Notes on a three-helix minibinder against a RatA family toxin

The target is the type II toxin-antitoxin system RatA family toxin from an Acetobacteraceae bacterium, possibly one domain of it. The binder is a 63-residue minibinder. Everything said here about structure and binding is computed; none of it has been measured in a laboratory.

Target sequence: MATVKESKVTPYSAEEFFALVADVGTYPDFLPWCIGAKITPIKEDEFLGAMTIGNGMLKESYESHVHLYPHEKIISTSKDGPFKSLRNEWCFKDLPEGGCLVECRVDFEFRSIILGKLAGGLFAENSRKMIQAFIDRAVEKYGKR
Starting binder sequence: NSEEEGEKISKEGVDAIKEYKKEKNYKKTIKKLKKIQKKLKKVGNRRFRIFFAFLLAIFYSLQ

Folding the sequences together gives this model.
Amino acid sequence: MATVKESKVTPYSAEEFFALVADVGTYPDFLPWCIGAKITPIKEDEFLGAMTIGNGMLKESYESHVHLYPHEKIISTSKDGPFKSLRNEWCFKDLPEGGCLVECRVDFEFRSIILGKLAGGLFAENSRKMIQAFIDRAVEKYGKR
Amino acid sequence: NSEEEGEKISKEGVDAIKEYKKEKNYKKTIKKLKKIQKKLKKVGNRRFRIFFAFLLAIFYSLQ
């Protein structure tokens, strides 16, 4: 089991940043690793997200289970594909002076011990870039602040 | 069987990543991972296919 934690203060509100992260269907529009997304609703604040990754003919899909806690938290879990367990938690907290604190946590374990030892660091490095990817999207959608 | 063949092909992936860690050559590593992905697609082993799809995505996002 490995854990990656990152946090950043952003000029966008918790509601605004939550909306960006919760809108999984739009991920193919701005995440270069993601070329497709399919949402299957379960309840009002719960869905399955099937993400397609790759390029051209070399593409694969995997599924995550997503729970929304509006404006506060988003929890994604998966045991699909190479992951024995994958848990991603986003937390958003409005700041008194405006903007919000965004925290992103990824806990993961690969099914293959050998492949996990080999690739875990690369996966962790990529996971640390997630908050900035969504900040760049926020500039595009809401404007620079 | 497809699991056994998938593990043999995945060893090529292990070697490619070890080589990347020494040389830090994105293009060479992407090229090798694409070949590995093609081999895995013929075998049909989903677990390894998705693993190497993630690796490819990571390398595209890191360059």

In the starting model, the binder's helix 3 does most of the touching. Its F51 sits against the target's P82, F110, L115 and A119, F54 against I53, Y62 and F83, A57 against W33, and I58 and F59 against L122. Two arginines on that helix form salt bridges, R46 with D80 and R49 with E60. Helix 1 lays V14, I17 and K18 on the target's L118, while helix 2 reaches L58 through K34 and Q37. So the target offers an oily groove with charged residues around it. This design is the first baseline, and each step is compared with the baseline of the moment.

The first step makes three swaps on helix 3: R49→Y, I50→T and A57→V. In the baseline R49 pairs with the target's E60, I50 touches E60, Y62, G81 and P82, and A57 rests on W33. If the three are tested together, they are predicted to come out about level with the baseline, which stays as it is. Y49 hardly meets E60, and T50 touches only D80 and G81, but V57 adds I53 to W33. The whole pose also shifts, and new helix 1 contacts with S112 and L115 may offset the lost salt bridge.

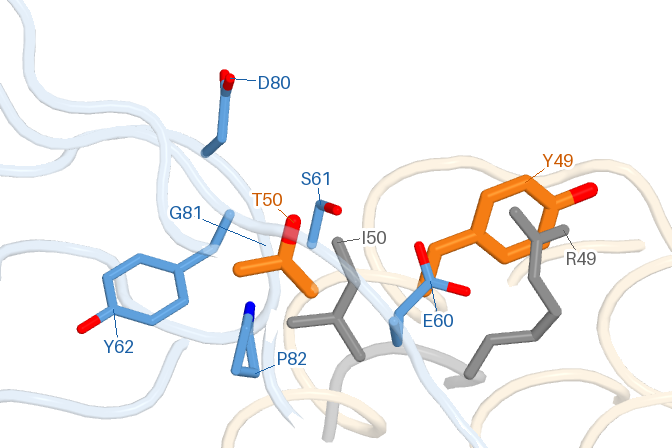
Close-up of R49→Y and I50→T near the target's E60, S61, Y62, D80, G81 and P82, with the old side chains gray, the new ones orange and the target's residues blue. Only one of the repeated predictions is pictured each time, with dashes for its possible hydrogen bonds; a bond that most other predictions lack is treated as absent in the text.

The next step pairs Q37→Y on helix 2 with R47→E on helix 3. Q37 touches the target's L58, and R47 lies against R111, a residue of like charge. Given both swaps, the variant is expected to surpass the baseline in binding the target, and it becomes the new baseline. Y37 now covers L58 and E60 and hydrogen-bonds to E60, while E47 touches G81, P82 and R111. Replacing a positive charge beside R111 with a negative one probably helps, though the two swaps are not separated.

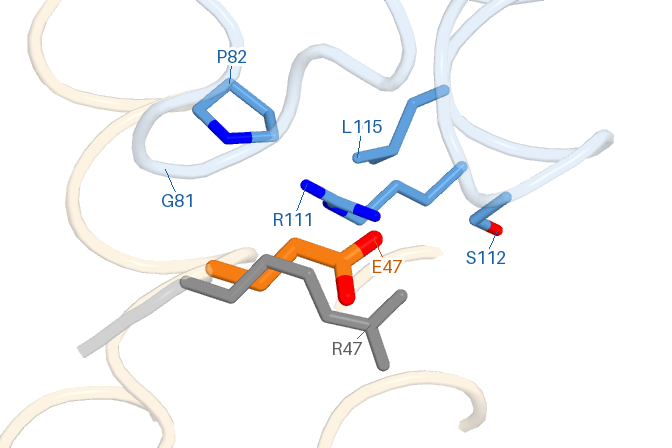
Close-up of R47→E near the target's G81, P82, R111, S112 and L115.

Now K34→V on helix 2 comes with I50→V on helix 3. In the current baseline K34 has no steady contact with the target, and I50 touches P82. If these swaps are introduced into the binder, predicted binding stays about the same, so the baseline is kept. V34 gains the target's M57 and V50 still meets P82. The likely reason is that one small oily side chain does much the same job as another at position 50.

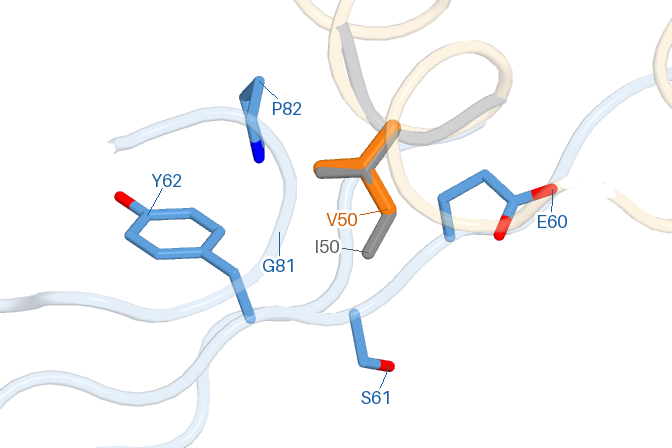
Close-up of I50→V near the target's E60, S61, Y62, G81 and P82.

This step is a single swap on helix 1, I17→L. I17 sits against the target's L118. If it is tested, the variant is predicted to come out far ahead of the baseline, and it replaces it. L17 touches the same L118, but its neighbors change: V14 gains L115, K18 gains L118, and K21 hydrogen-bonds to the backbone of L118. Contacts from E7, K11 and F48 drop away. Leucine and isoleucine are equally oily, so the different branching may let helix 1 settle better; the contacts alone don't fully explain so large a gain.

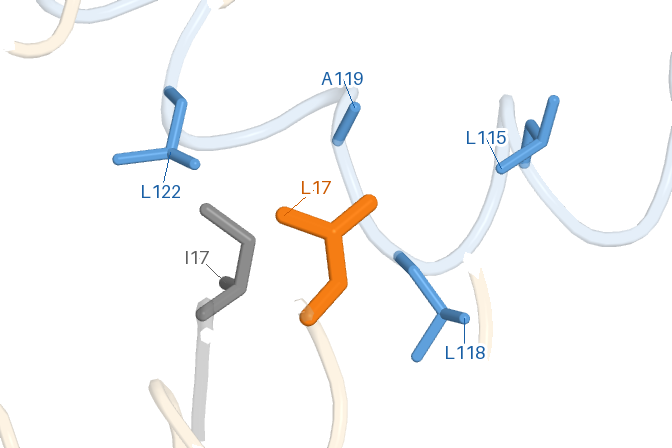
Close-up of I17→L near the target's L115, L118, A119 and L122.

Three helix 3 swaps follow: I50→V, F54→I and A57→P. I50 touches the target's P82, F54 lies among I53, Y62 and F83, and A57 rests on W33. Given these swaps, the variant is expected to equal the baseline, more or less, and the baseline stands. V50 and P57 keep their contacts, while I54 trades Y62 for F123. L62 loses E125 and K129. Position 54 stays oily, which probably limits the cost of losing the aromatic ring.

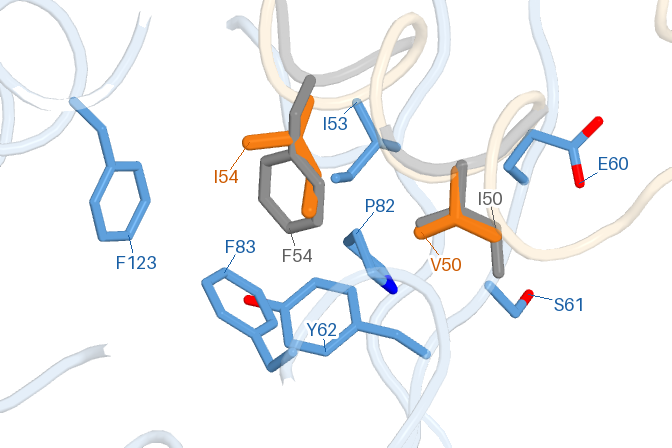
Close-up of I50→V and F54→I near the target's I53, E60, S61, Y62, P82, F83 and F123.

Four swaps come next: E4→K and V14→I on helix 1, R46→K and S61→I on helix 3. E4 touches nothing steadily. V14 covers the target's I114, L115 and L118, R46 holds D80 in a salt bridge and hydrogen-bonds to the backbone of S61, and S61 uses its own backbone to hydrogen-bond to K129. If all four are introduced, binding is predicted to weaken greatly, and the baseline is unchanged. I14 keeps all its contacts and I61 touches W33 and K129, but K46 has no steady contact. Losing both of R46's polar links is a likely cause, though the swaps arrive together.

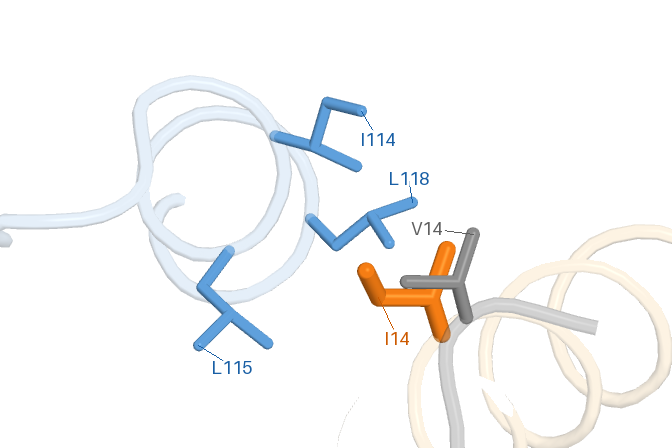
Close-up of V14→I near the target's I114, L115 and L118.

Here the swaps are L17→F on helix 1, K38→R on helix 2 and L55→D on helix 3. L17 sits on the target's L118, K38 on M57, and L55 lies loosely near A119 and L122. If the trio is tested, it is predicted to come out far behind the baseline, which is retained. The model finds no pose it can trust, so there are no new contacts to read. A negative charge at 55, facing oily residues, is a plausible culprit, but the larger F17 can't be ruled out.

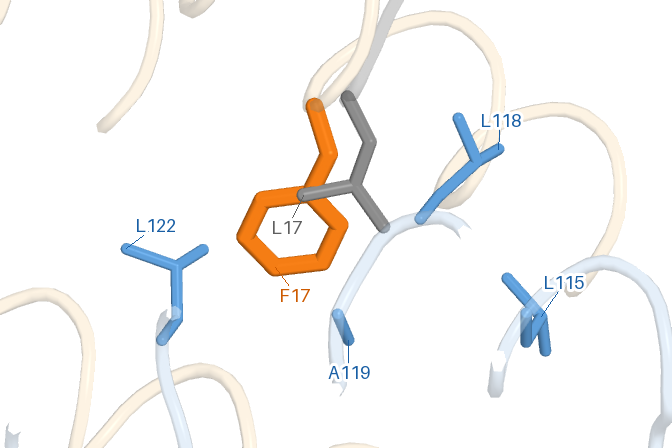
Close-up of L17→F, with the variant laid onto the earlier design's pose, near the target's L115, L118, A119 and L122.

Next come S10→E on helix 1 and I50→V and S61→E on helix 3. S10 lies loosely by the target's L115, I50 touches P82, and S61 makes its backbone hydrogen bond to K129. Given these swaps, the variant is expected to surpass the baseline, and it is carried forward. E10 now hydrogen-bonds to S112 and packs against L115. E61 reaches P32 and W33, with a hydrogen bond to W33, and V50 stays on P82. The new polar links at 10 and 61 probably contribute, without showing which matters more.

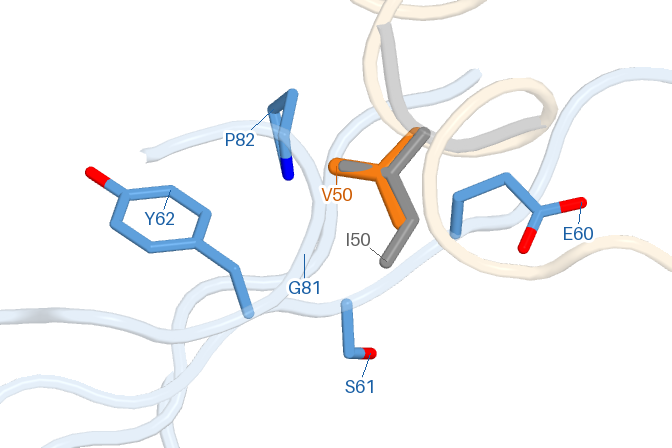
Close-up of I50→V near the target's E60, S61, Y62, G81 and P82.

The following step swaps L17→V on helix 1 and R49→L, V50→I and F51→G on helix 3. L17 covers the target's L118, R49 pairs with E60, V50 touches P82, and F51 spans P82, F110, L115, A119 and F123. If the four are introduced, predicted binding weakens greatly, and the baseline holds. Again no trustworthy pose emerges. Glycine has no side chain to fill the space F51 occupied, which is a likely reason, though the loss of R49's charge may add to it.

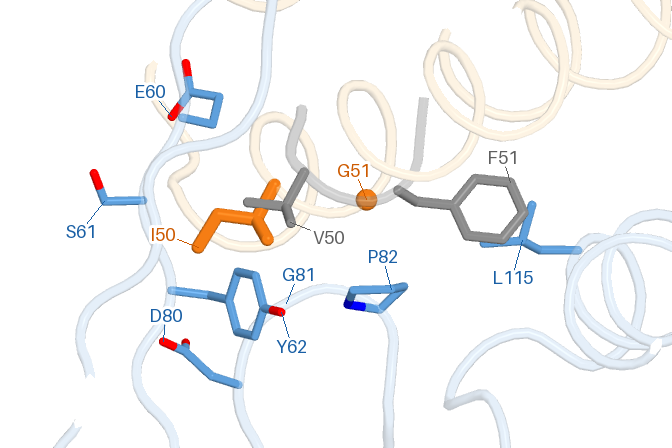
Close-up of V50→I and F51→G near the target's E60, S61, Y62, D80, G81, P82 and L115.

Four positions change now: K34→E and L40→A on helix 2, F54→I on helix 3 and L62→K in the tail. K34 and L40 have no steady contact, F54 touches the target's I53, Y62, F83 and F123, and L62 only grazes L122 and K129. If this set is tested, it is predicted to come out ahead of the baseline, and it takes over that role. I54 keeps all four of F54's contacts, E34 touches M57, A40 still touches nothing, and K62 forms a salt bridge with E125. That pairing of opposite charges probably helps, but the set can't be divided.

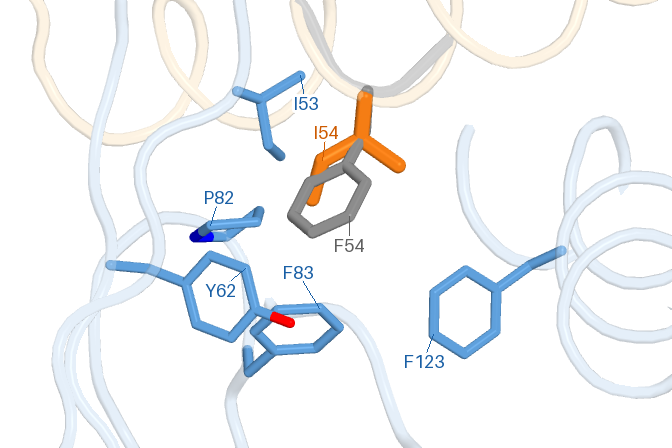
Close-up of F54→I near the target's I53, Y62, P82, F83 and F123.

K21→L on helix 1 joins A57→P on helix 3. K21 packs against the target's L118 and A57 against W33. Given both, the variant is expected to equal the baseline, near enough, and nothing is carried forward. L21 and P57 keep those same contacts. Y37 gains a hydrogen bond to the backbone of K59, while F52 loses L115 and E61 loses P32. The unchanged contacts at both positions fit the flat result.

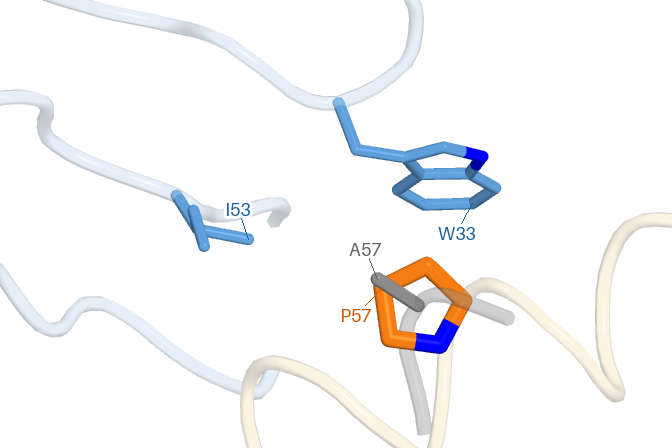
Close-up of A57→P near the target's W33 and I53.

V14→I on helix 1 is now tried with A57→P. V14 covers the target's I114, L115 and L118, and A57 rests on W33. If the two are introduced, binding is predicted to stay about the same, leaving the baseline in place. I14 touches the same three residues, and P57 adds L58 to W33. The extra carbon on isoleucine seems to find nothing new to touch.

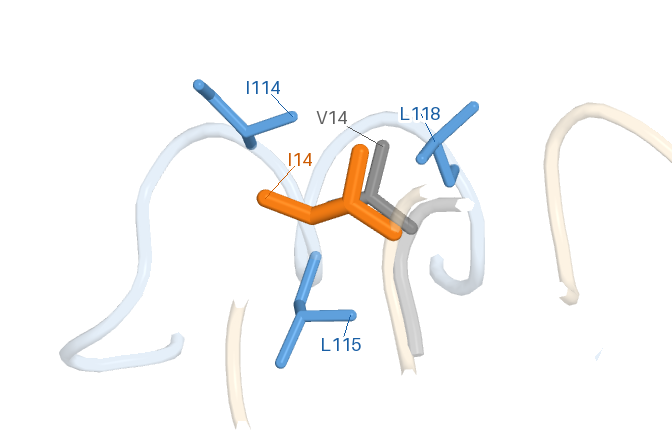
Close-up of V14→I near the target's I114, L115 and L118.

V14→I returns, this time with A53→G on helix 3. V14 has its usual three contacts, and A53 touches the target's E60. If the pair is tested, it is predicted to come out roughly level with the baseline, which remains. I14 again matches valine, G53 only brushes I53 and L58, and L56 loses L58. Alanine's side chain is so small that removing it probably costs little here.

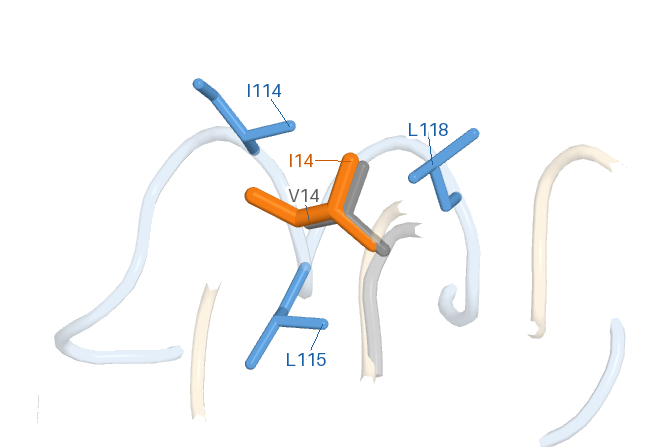
Close-up of V14→I near the target's I114, L115 and L118.

Three helix 3 swaps come together: R49→H, L55→F and F59→L. R49 forms its salt bridge with the target's E60, L55 lies loosely by A119 and L122, and F59 packs on L122. Given these, the variant is expected to fall short of the baseline, which is kept. H49 still hydrogen-bonds to E60, and F55 gains F110, A119, L122 and F123, yet L59 has no steady contact. The smaller, non-aromatic side chain at 59 may be part of the loss; the contacts gained at 55 don't explain it.

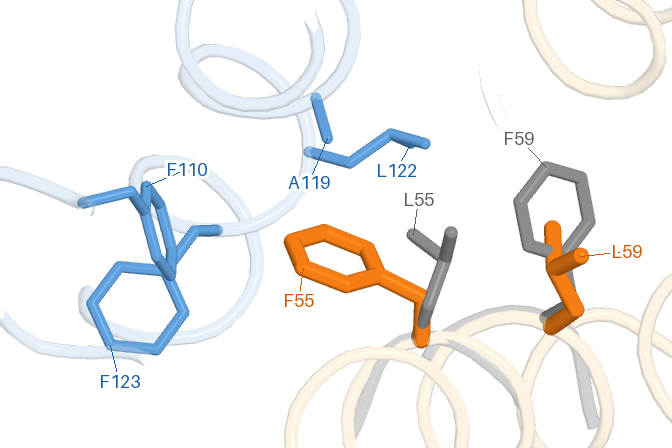
Close-up of L55→F and F59→L near the target's F110, A119, L122 and F123.

S2→K on helix 1 goes with A57→P. S2 touches nothing steadily, and A57 sits on the target's W33. If both are introduced, predicted binding stays about the same, and the baseline does not move. K2 still touches nothing, while P57 meets W33 and L58. A charge added away from the interface would be expected to matter little.

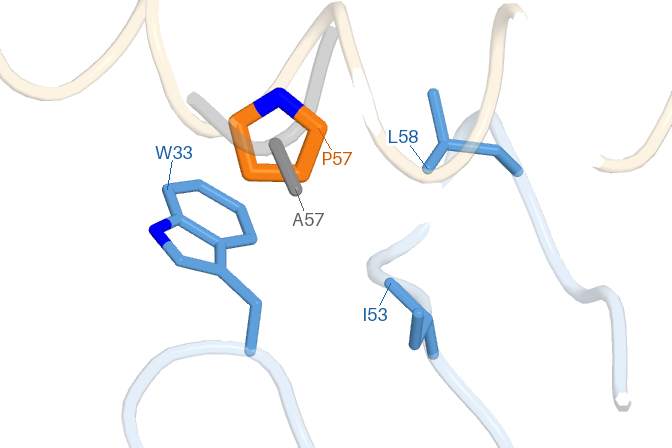
Close-up of A57→P near the target's W33, I53 and L58.

The last step combines K21→L with A53→G. K21 packs on the target's L118 and A53 on E60. If the pair is tested, it is predicted to come out about level with the baseline, so no swap is adopted. L21 keeps L118, and G53 only brushes L58. L56 loses L58, while L55 gains L122 and Y60 gains N55. Small gains and losses may simply cancel.

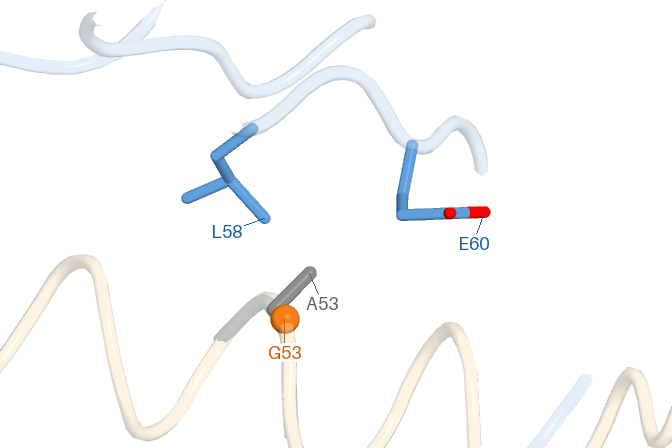
Close-up of A53→G near the target's L58 and E60.

The overall best is therefore the variant that brought in E34, A40, I54 and K62, on top of Y37, E47, L17, E10, V50 and E61. It is predicted to bind far better than the starting design, and its modelled interface is confident.

Final binder sequence: NSEEEGEKIEKEGVDALKEYKKEKNYKKTIKKLEKIYKKAKKVGNREFRVFFAILLAIFYEKQ

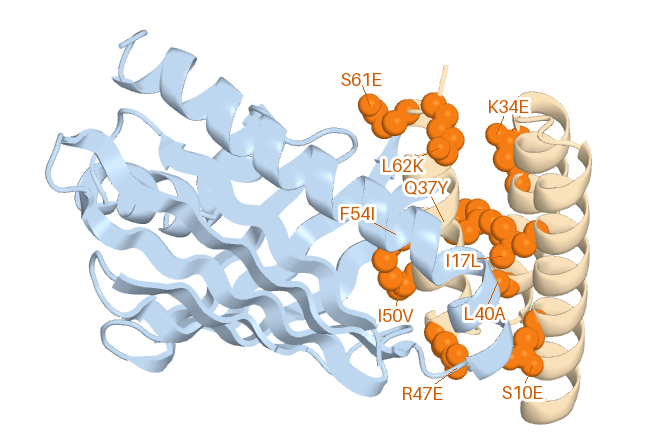
The whole final complex, with the target pale blue, the binder pale orange and the side chains that differ from the start shown as orange spheres.

What the predictions favor for this target is an oily core with matched charges around it. Leucine at 17, against the target's L118, has the clearest support, because it was tested alone against isoleucine; valine and phenylalanine there appear only in failing groups. F51 fills the pocket between P82, F110, L115 and A119, and is best kept large and aromatic. Position 54 needs an oily side chain, and isoleucine serves as well as phenylalanine. Valine or isoleucine suits 14 and 50, and 57 accepts alanine, valine or proline.

Around that core, the predictions favor arginine at 46 for D80 and S61, glutamate at 47 beside R111, glutamate at 10 for S112, tyrosine at 37 for L58 and E60, and lysine at 62 for E125. Glutamate at 61 can reach P32 and W33. Each of these rests on swaps made in company, so its own share is uncertain. R49 pairs well with E60, yet tyrosine there came out level in one group, so it looks useful rather than proven essential. Positions 21 and 53 tolerate change.

The things to avoid are a negative charge at 55, a missing side chain at 51 and, more tentatively, lysine at 46 or leucine at 59. A larger side chain at 55 gained contacts without a better prediction, a reminder that more touching is not always tighter binding.